The surface this nanobody covers on its target, a DUF4440 domain-containing protein from a Verrucomicrobiota bacterium, combines a loop of tyrosine, valine and serines, a neighbouring helix and a charged stretch of strand. All structures and outcomes here come from computation, with nothing measured at the bench.

Target: MPSVAAIAIVLRAKYNRAMLKAISFLLALTAAAFAQDSAKDAAQVWNLEKAYWEYVKTNDLEKYRALWYEDFLGWPYVSSAPIRKDHITDWITANTSKGVKLQSYSIEQLAIRVTGYIAINDYRIKADWATSKTAEVRTDALRITHTWIRTHGTWQILGGMSAPVNADGK

Starting nanobody: QVKLEESGGGLVQAGGSLRLSCAASGSISSIIYIGWFRQAPGKEREFVADILATVGSTYYADSVKGRFTIYRDNYKNTVYLQMNSLKPEDTAVYYCNANAFFADGPYWGQGTQVTVSS

This is the structural model for those sequences.
Amino acid sequence: MPSVAAIAIVLRAKYNRAMLKAISFLLALTAAAFAQDSAKDAAQVWNLEKAYWEYVKTNDLEKYRALWYEDFLGWPYVSSAPIRKDHITDWITANTSKGVKLQSYSIEQLAIRVTGYIAINDYRIKADWATSKTAEVRTDALRITHTWIRTHGTWQILGGMSAPVNADGK
Amino acid sequence: QVKLEESGGGLVQAGGSLRLSCAASGSISSIIYIGWFRQAPGKEREFVADILATVGSTYYADSVKGRFTIYRDNYKNTVYLQMNSLKPEDTAVYYCNANAFFADGPYWGQGTQVTVSS
């Protein structure tokens, strides 16, 4: 006849396996939900990059400024020094004040990483500038990295840097 | 505040060369673009060439590509426009222009006349 101790060991092993299966199932469910939330956040950030360039194209400086976190600090390639939010539109007006406007653009999404309330994305942009739709086009090709922060359900640019793409690619 | 002072305009025969200079003073580290526009009689002011101050990238209107070269000095306070193979249609007042951070609009020089005789 099995001892009380032998019965207790078997029951304990049985409950440990069942508990481990339940814990593993719960962990899998939370991991799947977490992965879906990260994919939604990544898609939102890429849509905001599209909005960014649409606002440049339409010269909607109010909506453009709203993309930027209040404590933004970044270093765009057009500036000799880092800038804050209060001057993030100056590069746009530097073009529009001489009659040069964004005609078209294309975004090449390269990488994104979402970590909680922080997202980092990297992309290339080709931006075609001209004084009119039929005028000669100046094409600016850039690499851009942005750091985004989510606060109160919205994503805003916390930091970033841009650089020209090497034209020869070598 | 940025101040721009042009020089180097004048009369030249077709096929000749001329170099314009633009001296920038004041808050020159804030300059984004610096370059040249021109205005012929009865025409609108048109872009000629500029230089992106931070990386030195240059941009040209198609009408001057291969004939004009924009560049700046080692101290980055003077911008030059070397104009070669000049044509009568290059006759215009040439204006130095700069855009800068922390400014309400572009800066313009007073202009320098370039006249190309046939």

Numbering is sequential along each chain, without an antibody scheme. At the start, the binder's CDR2 lies against the target's Tyr77 to Ser80 loop, while CDR3 reaches the helix running from Asp90 to Lys98. Each variant is built on the best design so far, the incumbent, and compared with it.

The first mutation is D50E, in CDR2, where the binder's Asp50 forms a salt bridge with the target's Lys98. The modelled interaction gets much stronger, making this the incumbent. Glu50 bridges to both Lys98 and Arg138, plausibly thanks to its extra reach. The pose also shifts: the binder's Tyr33 gains the target's Tyr77, Arg138 and Asp140, while binder Ser29 and Ile32 lose their contacts.

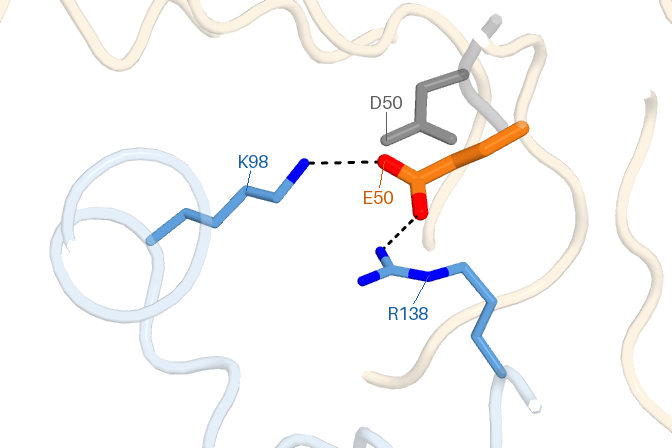
D50E near Lys98 and Arg138, with the old side chain gray, the new one orange and target residues blue. Only one of the repeated predictions is pictured each time, with dashes for its possible hydrogen bonds; only those that persist from model to model count as bonds in the text.

L52N replaces a CDR2 leucine that rests against the target's Tyr77 and Val78. The variant underperforms badly in silico, and no reliable binding mode emerges. In this setting, a polar amide probably cannot make up for the lost hydrophobic contact.

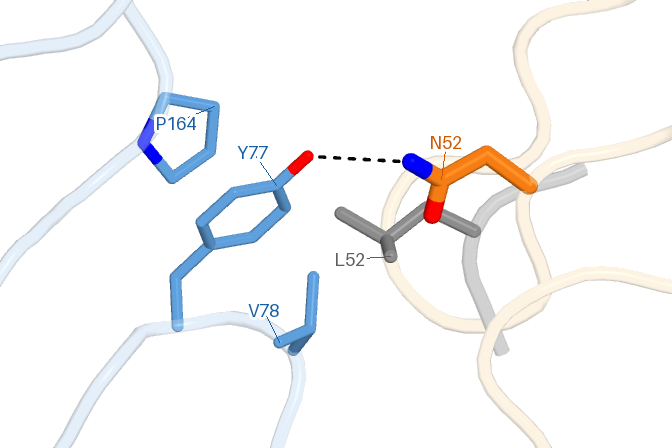
L52N beside the target's Tyr77, Val78 and Pro164.

T54W+G56D also alters CDR2. The binder's Thr54 hydrogen-bonds to the backbone of target Tyr77 and touches Val78 and Ser79, while Gly56 has no consistent partner. The modelled interface deteriorates sharply. With the nanobody's placement uncertain, the added bulk and the added charge cannot be judged separately.

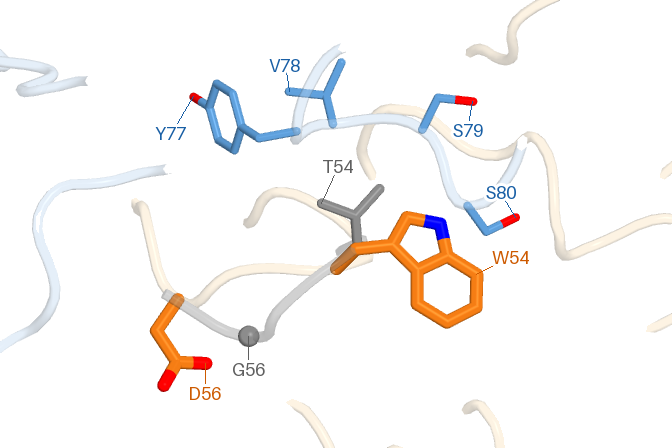
T54W+G56D with the target's Tyr77 to Ser80 loop.

I34M+E50D+L52A+A103S spans all three CDRs. Binder Glu50 holds the target's Lys98 and Arg138, Leu52 covers Tyr77 and Val78, Ala103 grazes Asp90, and Ile34 has no regular contact. The modelled interaction becomes far weaker, with no dependable pose. Shortening both CDR2 contact residues is a plausible cause, though neither is isolated.

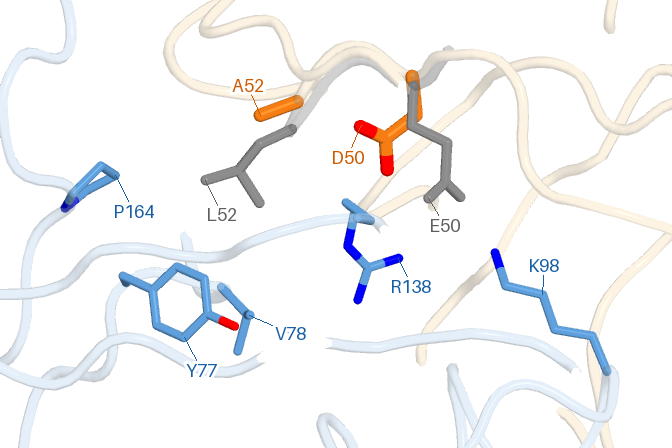
E50D and L52A, overlaid on the earlier pose, near the target's Tyr77, Val78, Lys98 and Arg138.

S29Y+E50D+L52N+T54W combines a mutation at CDR1's Ser29, now without a steady partner, with changes to the binder residues holding Lys98, Arg138 and the Tyr77 loop. It outperforms the incumbent in silico and takes its place. Trp54 lies along the target's Tyr77 to Ser80 and hydrogen-bonds to the Val78 backbone. Asn52 hydrogen-bonds to Tyr77, Asp50 keeps only the Lys98 bridge, and Tyr29 brushes Ser80.

The pose shifts again, bringing binder Ile32 onto the target's Ala94 and Tyr33 onto Ala94 and Asn95, at the cost of Tyr33's hydrogen bonds to Tyr77 and Asp140. Since L52N and T54W both appeared in losing variants, their value seems to depend on their neighbours and the pose. No single mutation can take the credit.

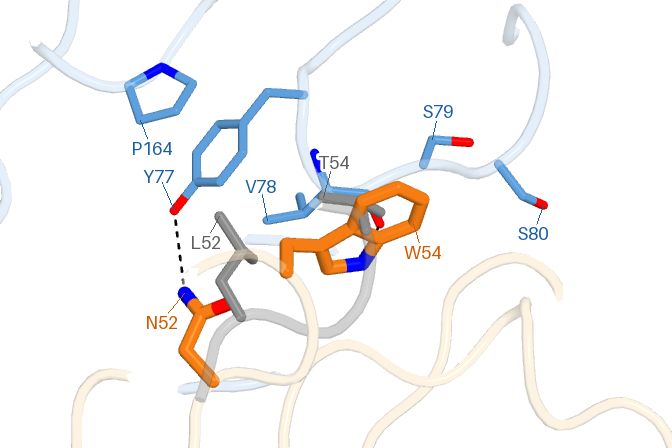
T54W and L52N against the target's Tyr77 to Ser80 loop and Pro164.

F102Y adds a hydroxyl to a CDR3 ring that sits on the target's Ile83 and His87, with its backbone hydrogen-bonded to Asp90. The modelled interface gets much worse, and the complex has no convincing arrangement. Perhaps the site lacks room or a polar partner for the hydroxyl.

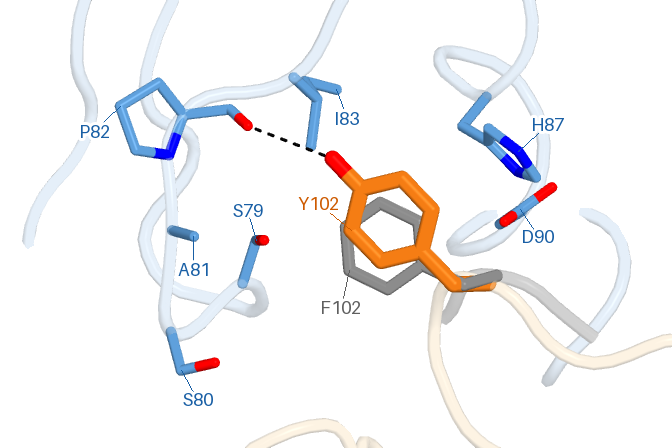
F102Y near the target's Ile83, His87 and Asp90.

In I28T+W54T+G56D+N99D, the binder's Ile28 and Gly56 have no lasting contacts, Trp54 covers the Tyr77 loop, and CDR3's Asn99 touches target Ala94 and Lys98 while hydrogen-bonding to Ser97. This variant underperforms by a wide margin in silico. Asp99 gains a salt bridge to Lys98 but loses the Ser97 bond, and Thr54 only skims Tyr77 and Val78. Binder Tyr33 also lets go of Arg138, and Phe101 of Pro76. The new charge pair apparently cannot offset these losses.

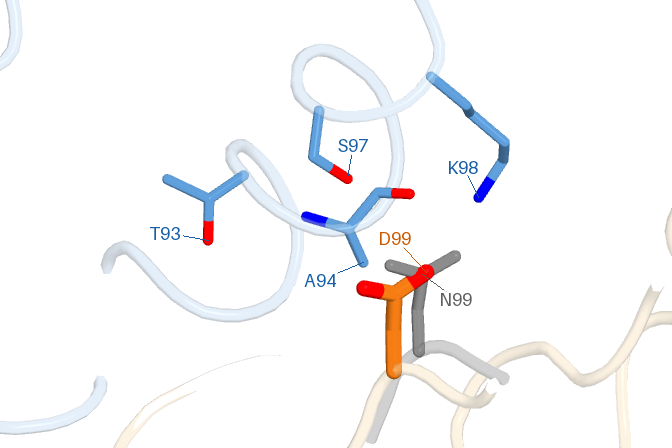
N99D beside the target's Thr93, Ala94, Ser97 and Lys98.

N52S shortens the binder side chain that hydrogen-bonds to the target's Tyr77. The modelled interaction weakens greatly, leaving no trustworthy pose. Serine can form hydrogen bonds too, but may be too short to make this one.

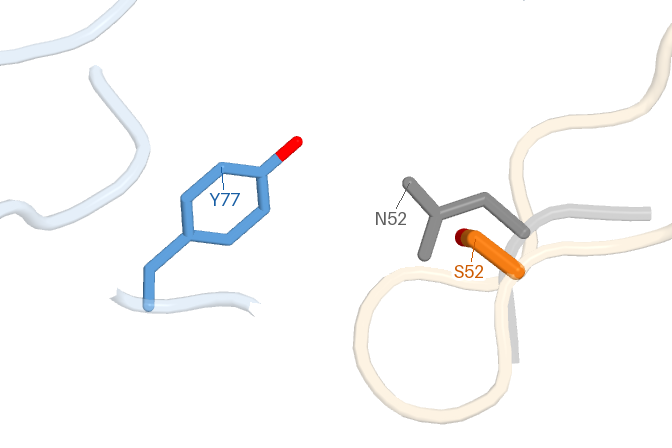
N52S next to the target's Tyr77.

D50Q+N99Q changes two binder residues that meet the target's Lys98: Asp50 through its salt bridge, and Asn99 alongside its contacts with Ala94 and Ser97. The modelled interface deteriorates severely, and the binding mode is unresolved. Losing the negative charge is a likely contributor, although a longer amide at 99 could also fit poorly.

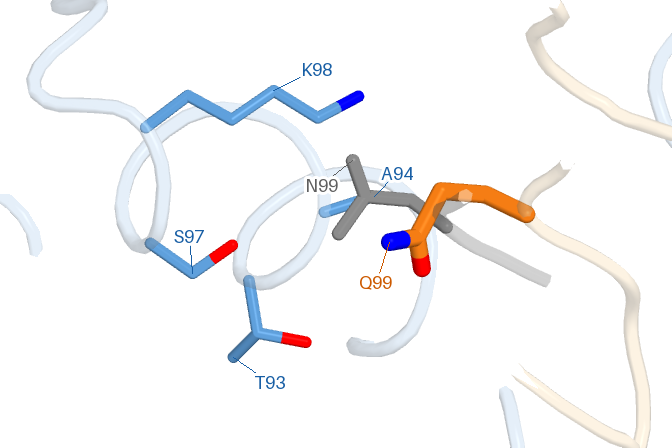
N99Q near the target's Ala94, Ser97 and Lys98.

W54V swaps the binder's indole, which spans the target's Tyr77 to Ser80 and bonds to the Val78 backbone, for a small branched side chain. The modelled interaction is essentially unchanged, so the incumbent keeps Trp54. Val54 still contacts Tyr77 and Val78, and binder Val55 picks up Tyr77, while Asn99 loses Lys98. Hydrophobic cover of Tyr77 and Val78 seems to matter more here than the indole's extra reach.

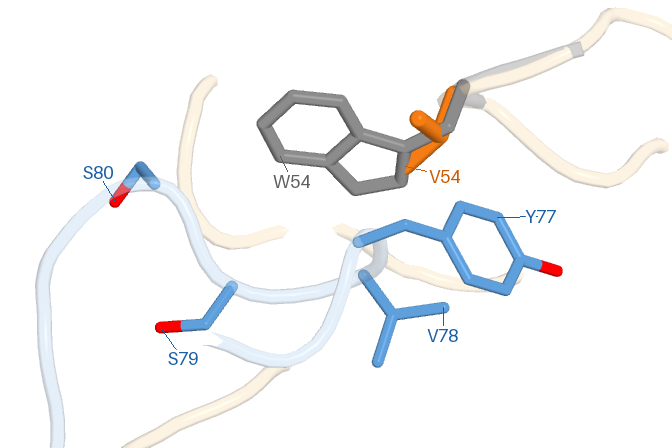
W54V against the target's Tyr77, Val78, Ser79 and Ser80.

Y29H+N52D+F101L+F102M touches the binder's glancing contact with Ser80, its hydrogen bond to Tyr77 and both CDR3 phenylalanines. Phe101 nestles among the target's Pro76, Val78, Ser79, Ile83, His87, Asp90 and Trp91, with Phe102 alongside. In silico, the variant falls far short and finds no credible pose. Leucine and methionine may fill the site less well than flat rings, but the other mutations could be responsible too.

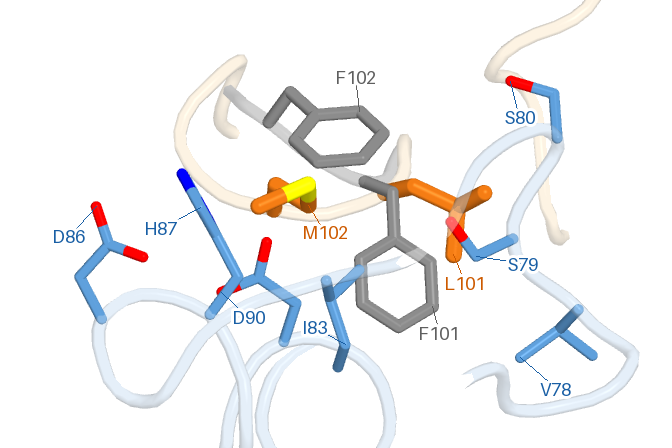
F101L and F102M, overlaid on the earlier pose, near the target's Val78, Ile83, His87 and Asp90.

I28T+N52A+A53G+W54R replaces the binder's Asn52 and Trp54, both on the Tyr77 loop, along with Ile28 and Ala53, which make no stable contact. The modelled interaction is much weaker, and the nanobody's position is uncertain. Alanine cannot make the side-chain bond to Tyr77, arginine brings charge to a largely hydrophobic patch, and glycine may loosen CDR2. Any of these could contribute.

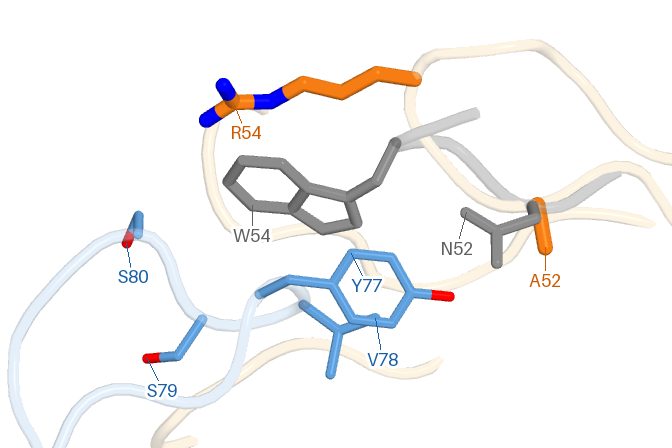
W54R and N52A, overlaid on the earlier pose, by the target's Tyr77 to Ser80 loop.

F101K puts a flexible, charged side chain in place of the binder ring lodged between the target's loop and helix. The modelled interface suffers heavily, with no well-defined complex. Although the target's Asp90 is nearby, a possible salt bridge is probably poor compensation for lost packing against Val78, Ile83 and Trp91.

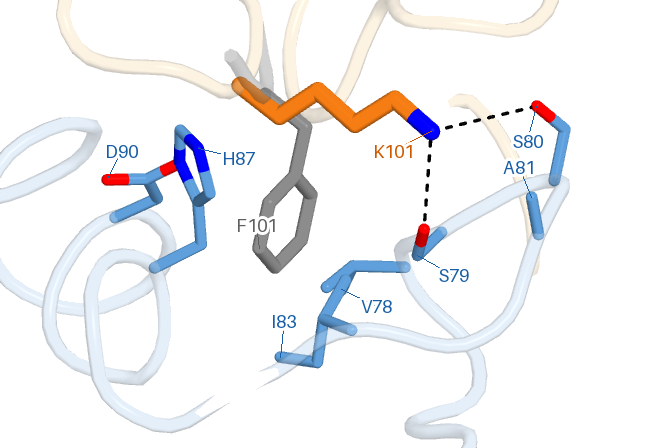
F101K among the target's Val78, Ile83, His87 and Asp90.

S30T+G56D changes one residue in CDR1 and one in CDR2, neither in steady contact with the target. The variant outperforms in silico and becomes the incumbent. Thr30 and Asp56 have no steady partners either, so the contacts do not explain the gain. An effect on loop shape is possible, but neither mutation is tested alone.

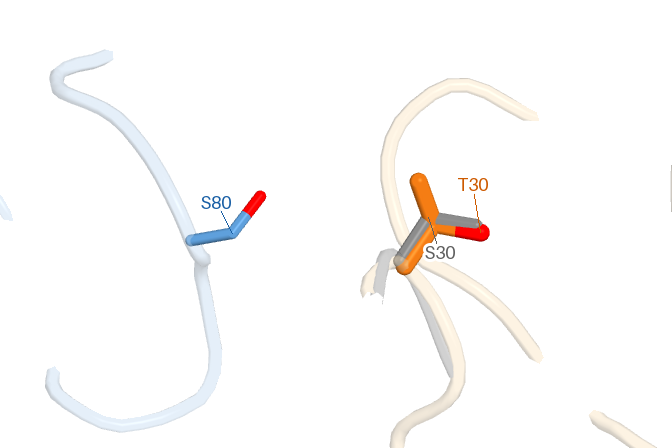
S30T with the target's Ser80.

I32V+Y33W moves to the binder's CDR1 contacts. Ile32 touches the target's Val78 and Ala94, while Tyr33 lies against Ala94, Asn95, Lys98 and Arg138, hydrogen-bonding to Asn95 and Arg138. The modelled interaction gets far weaker, and no pose is well supported. Tryptophan is bulkier and lacks the hydroxyl, though trimming Ile32 may cost something as well.

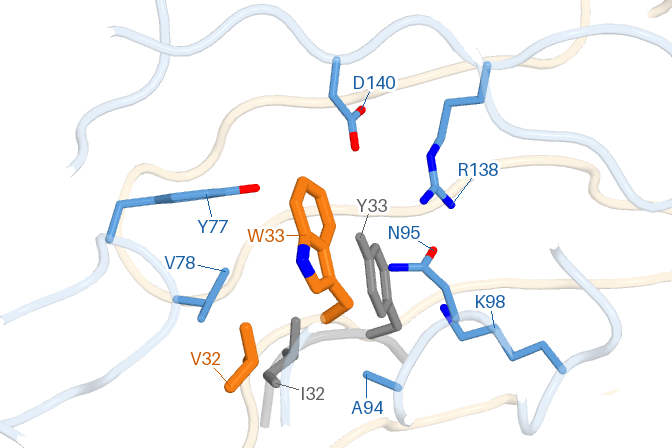
Y33W and I32V near the target's Val78, Ala94, Asn95 and Arg138.

Y33F+N52E alters the binder's hydrogen-bonding partners for Asn95 and Arg138 and for Tyr77. It underperforms drastically in silico, without a settled binding mode. Phenylalanine keeps the ring but drops the hydroxyl, and glutamate adds length and charge at 52, so either could explain the result.

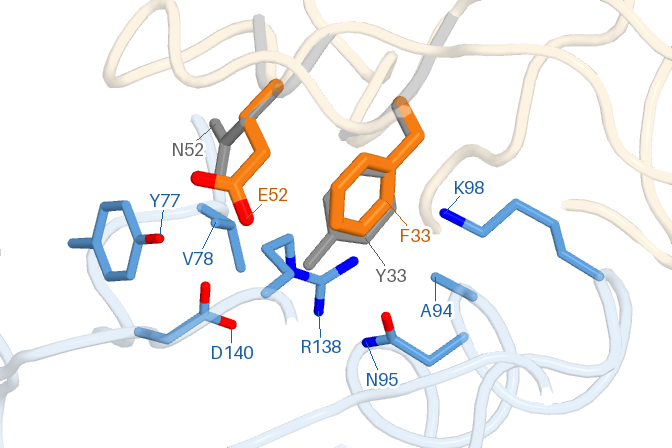
Y33F and N52E, overlaid on the earlier pose, near the target's Tyr77, Asn95 and Arg138.

Y33L changes only the binder tyrosine that reaches from the target's helix to Arg138. The modelled interface deteriorates markedly, and the placement is again unreliable. Together with the tryptophan and phenylalanine variants, this suggests that hydrophobic bulk alone is insufficient and that the site suits a ring carrying a hydroxyl.

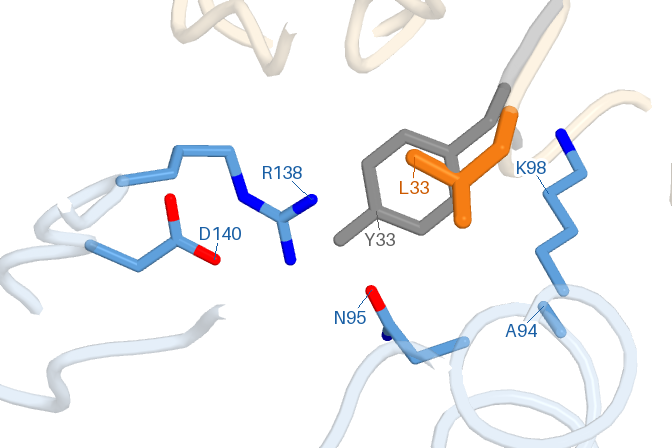
Y33L among the target's Ala94, Asn95, Lys98 and Arg138.

The best design overall is the incumbent from S30T+G56D. It differs from the start by S29Y+S30T+L52N+T54W+G56D, position 50 having returned to aspartate. Its interface is confidently predicted, and its modelled interaction is far stronger than that of the starting nanobody.

Final nanobody: QVKLEESGGGLVQAGGSLRLSCAASGSIYTIIYIGWFRQAPGKEREFVADINAWVDSTYYADSVKGRFTIYRDNYKNTVYLQMNSLKPEDTAVYYCNANAFFADGPYWGQGTQVTVSS

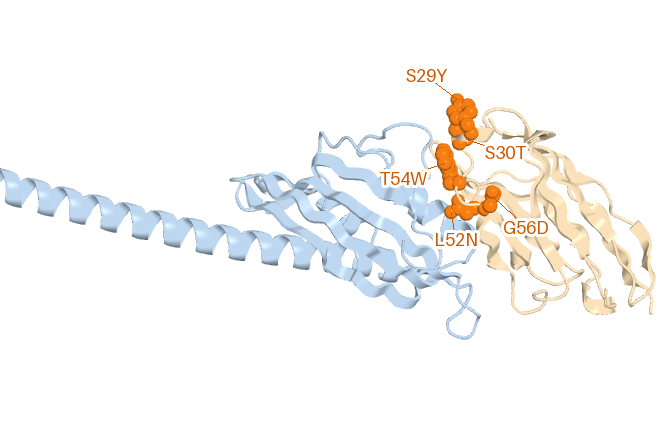
The final complex, with the target pale blue, the binder pale orange and side chains that differ from the start as orange spheres.

For this target, the predictions favor phenylalanines at binder positions 101 and 102, against the Ile83, His87 and Asp90 patch, and a tyrosine at 33 that hydrogen-bonds to Asn95 and Arg138. They also favor an acid at 50 facing Lys98, with glutamate better in the starting context and aspartate serving in the final one. On the target's Tyr77 loop, the final pose prefers asparagine at 52 and a hydrophobic side chain at 54, where valine does about as well as tryptophan. Binder Ile32 and Asn99 support the helix contact, and Tyr59, Asp62 and Lys65 meet the region around the target's Glu136, though none of these is tested alone.

The changes to avoid, by the same predictions, are lysine at 101, tyrosine at 102, leucine at 33 and serine in place of Asn52. CDR2 mutations are best judged in combination, since asparagine at 52 underperforms in one setting and belongs to the best design in another.